A binder for this site on the DCD domain-containing protein from Planctomycetota faces a mixed chemical problem: it must cover hydrophobic side chains spread over helix, strand and loop while accommodating the hydroxyls and carboxylates among them. The binder here is a nanobody (VHH). All structures and binding outcomes are computational predictions, not measurements.

Target sequence: MTSQTFIFECSSSTYLDCVEKNLFGSNKPWPLEIKTGDYLLLHHYEIGGLLGLWQATSNGGKNLVPKVWGGKFPYQVKVKLVIPKVTDVPKSVLKKLGIDAAIGRFDNCVDEDTAEDLIRSLLGAAS

Starting nanobody: EVQLVESGGGLVQAGGSLRLSCVASGITISDHVMAWYRQPPGNERDWVATIWGERTNYADSVKGRFTVSRDNAKNTLYLQMNSLEPEDTATYYCWDLNNNIWGQGTLVTVSS

Numbering is sequential along each chain rather than by an antibody scheme, and every substitution is made in the binder.

## Design 1: N100G

Relative to the starting design, N100G is likely to be highly detrimental to binding. In CDR3, N100 rests against the target's helical V19, whereas the glycine variant cannot be placed reliably. Removing the side chain may both cost this contact and make the loop too flexible.

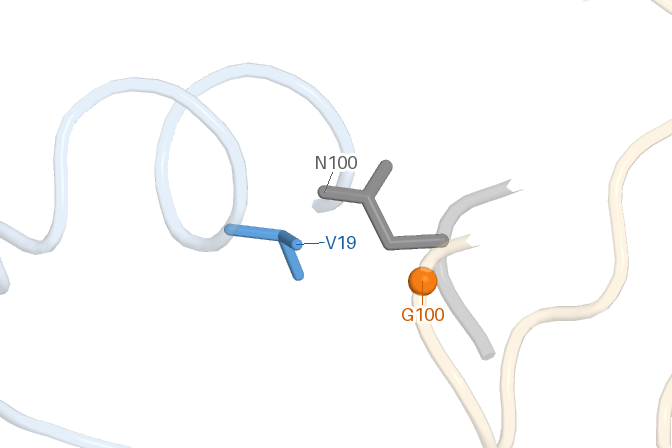
N100G beside target V19, with the old side chain in gray, the new residue in orange and the target in blue. In every panel, a dashed line is a polar contact in that particular model; only those that persist from model to model count as bonds in the text.

## Design 2: N98W

N98W makes for a much worse predicted binder than the start. N98 of CDR3 touches target loop residue V86, and with tryptophan no dependable binding mode emerges. The indole may be too large for this position.

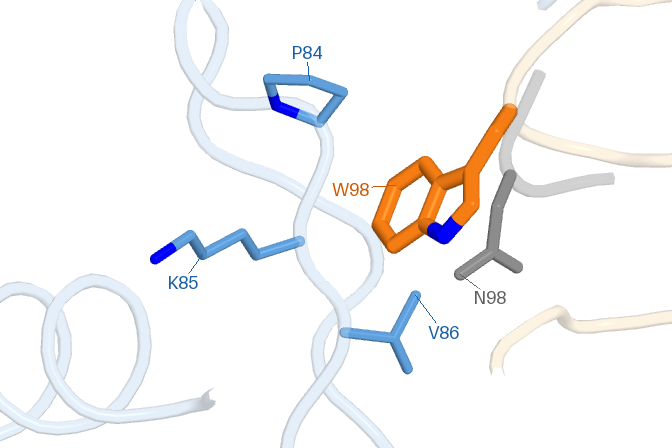
N98W with target P84, K85 and V86.

## Design 3: R55E

Set against the start, R55E shows far inferior computed binding. R55 in CDR2 forms a salt bridge with target D88 and hydrogen-bonds to the backbone of target I47. The variant's pose is uncertain, but glutamate would plausibly repel D88 and cannot replace arginine as a hydrogen-bond donor.

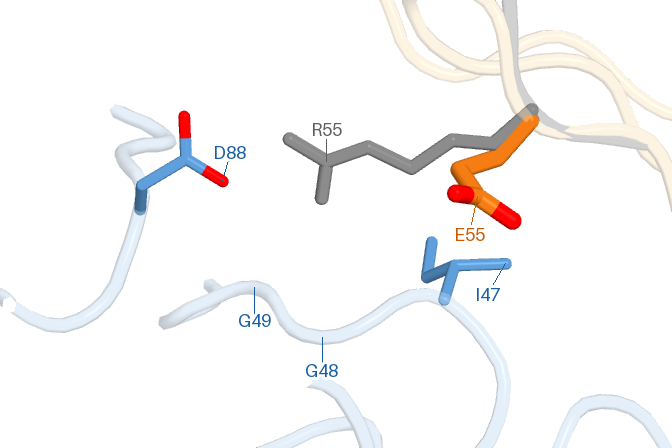
R55E laid onto the earlier design's pose, with target I47, G48, G49 and D88.

## Design 4: N98H

If the starting binder acquires N98H, the complex is expected to be much less stable. Where asparagine meets target V86, histidine leaves no trustworthy arrangement to inspect. Since both ring-bearing replacements fare badly, the loop may depend on asparagine's compact shape or backbone preferences.

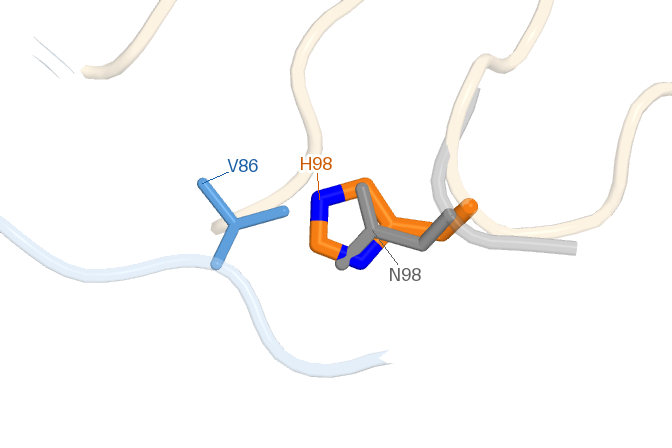
N98H beside target V86.

## Design 5: T50V

The T50V variant likely binds far more loosely than the start. T50 in CDR2 hydrogen-bonds to target S12 and lies against target I47. Valine has nearly the same shape without the hydroxyl, but its complex is too uncertain to show which contacts survive.

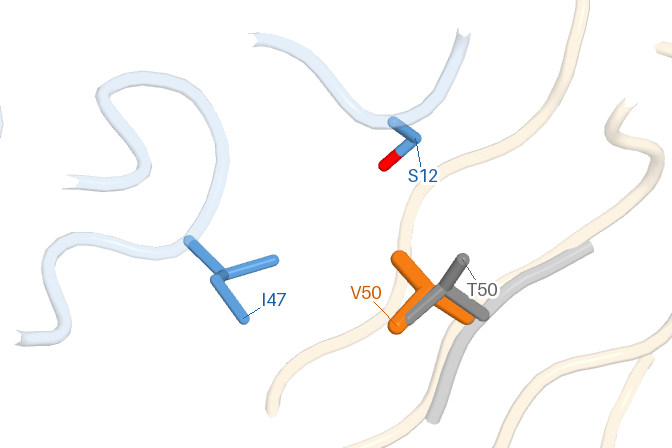
T50V with target S12 and I47.

## Design 6: L97W

With L97W present, the binder's hold on the target is predicted to tighten. L97 in CDR3 touches target Y15 and L51; tryptophan keeps both and extends to V19, L81, P84 and V86. Elsewhere, binder T50 gains a hydrogen bond to target Y15, while framework W47 loses contact with target S13. Broader hydrophobic coverage may account for the gain, and L97W is carried forward in the best design so far.

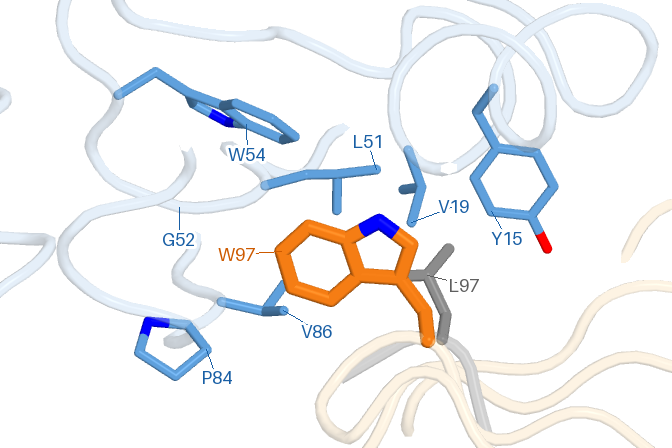
L97W among target Y15, V19, L51, P84 and V86.

## Design 7: W52I

Relative to the L97W design, W52I is likely to harm binding severely. W52 in CDR2 spreads across target I47, G49, V86, T87 and D88, and the isoleucine variant finds no convincing position. A smaller, branched side chain probably cannot bridge these two target segments as a flat indole does.

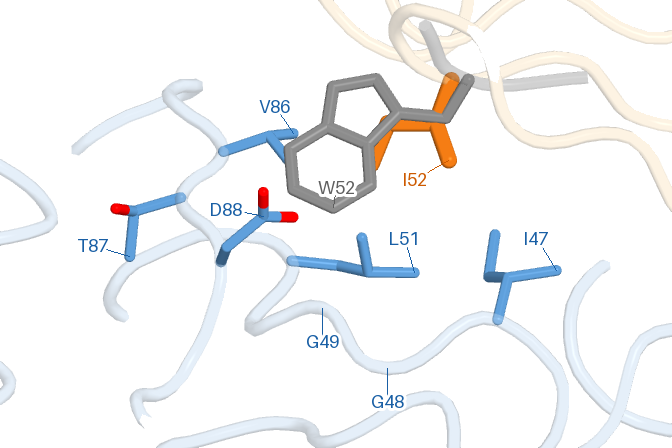
W52I with target I47, G49, V86, T87 and D88.

## Design 8: R55H

R55H yields a far poorer modelled binder than the best design so far. Arginine's links to target D88 and the I47 backbone give way to an ill-defined complex. Histidine, shorter and mostly uncharged at neutral pH, presumably cannot maintain them.

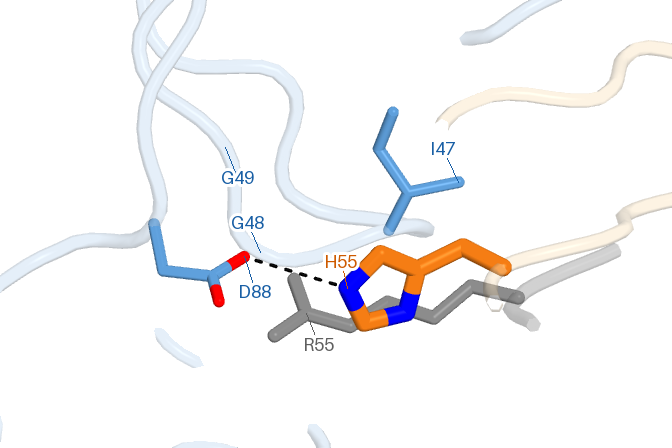
R55H near target I47, G48, G49 and D88.

## Design 9: R55Y

Compared with the best design so far, R55Y is greatly inferior in predicted binding. Again no reliable geometry replaces arginine's bonds to target I47 and D88. Tyrosine offers length and a hydrogen-bond donor but no positive charge, so the replacements together suggest a need for the guanidinium group.

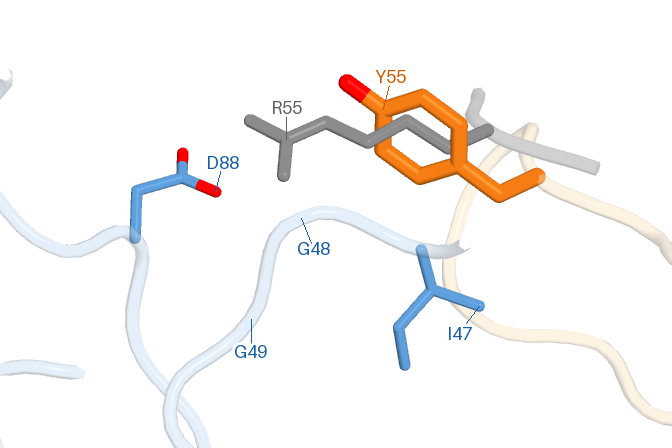
R55Y near target I47, G48, G49 and D88.

## Design 10: T50V alongside W97

Should the L97W design acquire T50V, its computed complex becomes much less stable. Valine keeps the contact with target I47 but loses threonine's hydrogen bonds to target S12 and Y15. It seems to surrender polar interactions without adding enough nonpolar bulk to compensate.

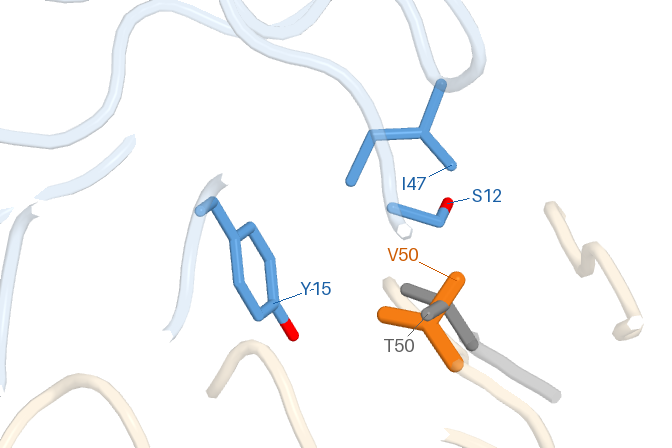
T50V with target S12, Y15 and I47.

## Design 11: N100D

The N100D variant is likely a looser binder than the best design so far. Both asparagine and aspartate lean on target V19, so the contacts do not explain the decline. One possibility is the cost of partly desolvating a charge beside a hydrophobic residue.

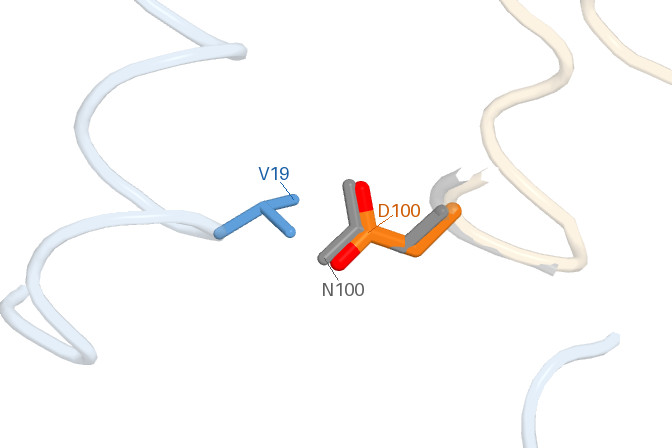
N100D beside target V19.

## Design 12: W97S

Once W97S is introduced, the binder's grip is expected to tighten beyond that of the L97W design. Serine gives up tryptophan's contacts with target V19, L51, L81, P84 and V86, but stays against Y15 and hydrogen-bonds to it. In the framework, W47 regains target S13 and W102 gains a hydrogen bond to target E20. Binder T50 loses its bond to target Y15 and its contact with I47.

Coverage alone cannot explain why both serine and tryptophan outperform leucine. They may help in different ways, the large residue by adding surface and the small one by letting the rest of the binder settle differently. The best design so far now carries S97.

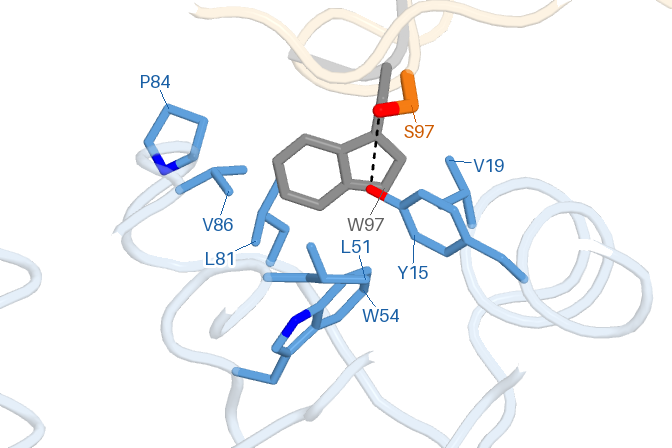
W97S among target Y15, V19, L51, L81, P84 and V86.

## Design 13: W95V

W95V is likely to be very damaging to binding relative to the S97 design. W95 in CDR3 covers Y15, L16 and V19 on the target helix, whereas valine makes no persistent contact. The hydrogen bonds from binder T50 to target S12 and from binder W102 to target E20 also vanish, and binder S97 now bonds to Y15 through its backbone instead. The indole therefore appears to position its neighbours as well as to bury the helix surface.

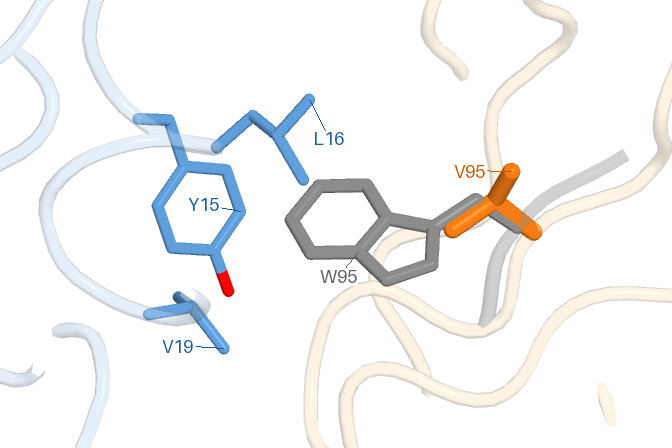
W95V facing target Y15, L16 and V19.

## Design 14: N100K

N100K produces a much weaker predicted binder than the best design so far. Lysine, like asparagine, touches target V19, leaving no explanation in the contacts. With glycine and both signs of charge unfavorable, a small, neutral polar side chain may suit this position.

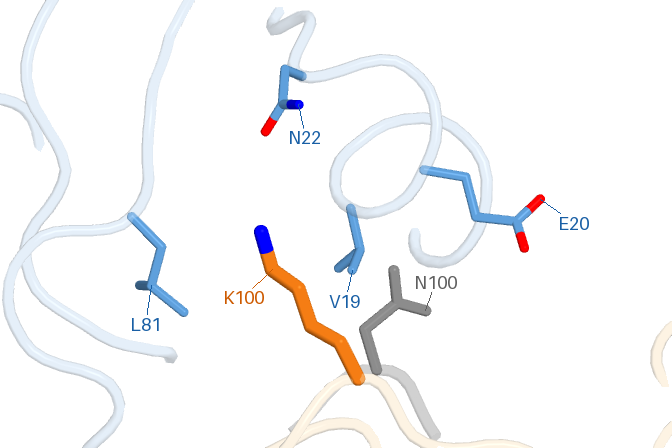
N100K with target V19, E20, N22 and L81.

## Design 15: S97A

Set beside the best design so far, S97A is about equal in computed binding. Alanine still touches target Y15 but lacks the hydrogen bond. Binder W52 trades target I47 for G48, and binder N57 picks up I47. This suggests that serine's advantage owes more to small size than to its hydroxyl. S97 is retained.

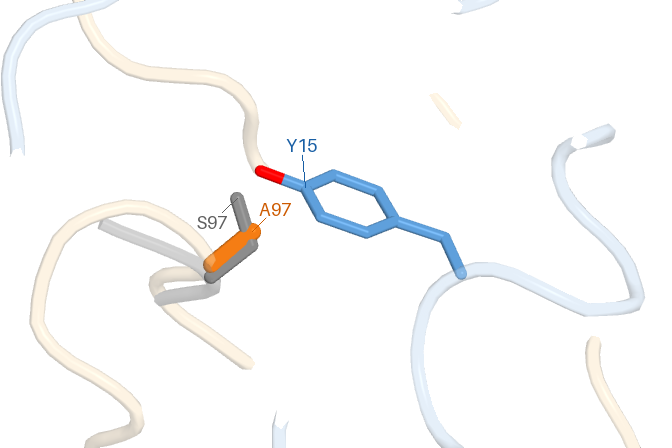
S97A beside target Y15.

## Design 16: T50I

With T50I in place, the binder's predicted hold roughly matches that of the best design so far. Isoleucine exchanges the hydrogen bond to target S12 for contact with target I47, while binder W47 loses target S13 and binder W52 loses I47. The hydroxyl is thus dispensable here. Isoleucine's extra carbon may compensate where valine cannot, although valine is untested alongside S97 and the background could equally be responsible. T50 stays.

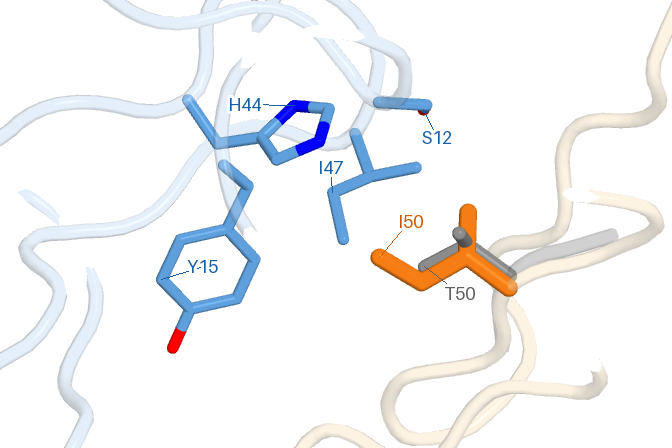
T50I with target S12, Y15, H44 and I47.

## What the predictions favor

The best design overall differs from the start only by L97S. Its predicted binding is far better, and its interface is modelled with moderate confidence.

Final sequence: EVQLVESGGGLVQAGGSLRLSCVASGITISDHVMAWYRQPPGNERDWVATIWGERTNYADSVKGRFTVSRDNAKNTLYLQMNSLEPEDTATYYCWDSNNNIWGQGTLVTVSS

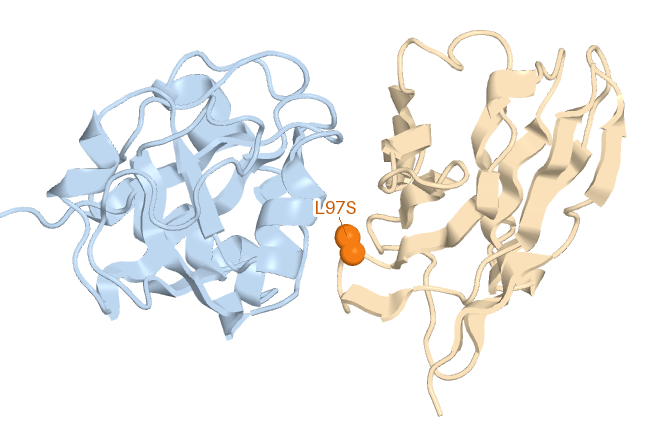
The final complex, with the target in pale blue, the binder in pale orange and the L97S side chain as orange spheres.

The predictions favor broad aromatic side chains at binder positions 95 and 52, the first over the target helix at Y15, L16 and V19, the second between target I47 and the V86 to D88 loop. They also favor arginine at 55, paired with target D88 and the I47 backbone. Around these anchors, binder V33, Y37, W47, N57 and W102 make supporting contacts whose importance is untested.

Binder position 97 does best with a small residue, serine or alanine. Position 50 accepts threonine or, alongside S97, isoleucine. Asparagine remains preferred at 100 and, in the starting background, at 98, although N98 makes no steady contact in the final model. The changes to avoid are smaller aliphatic residues at 52 or 95, loss of arginine at 55, rings at 98, glycine or a charge at 100, and valine at 50.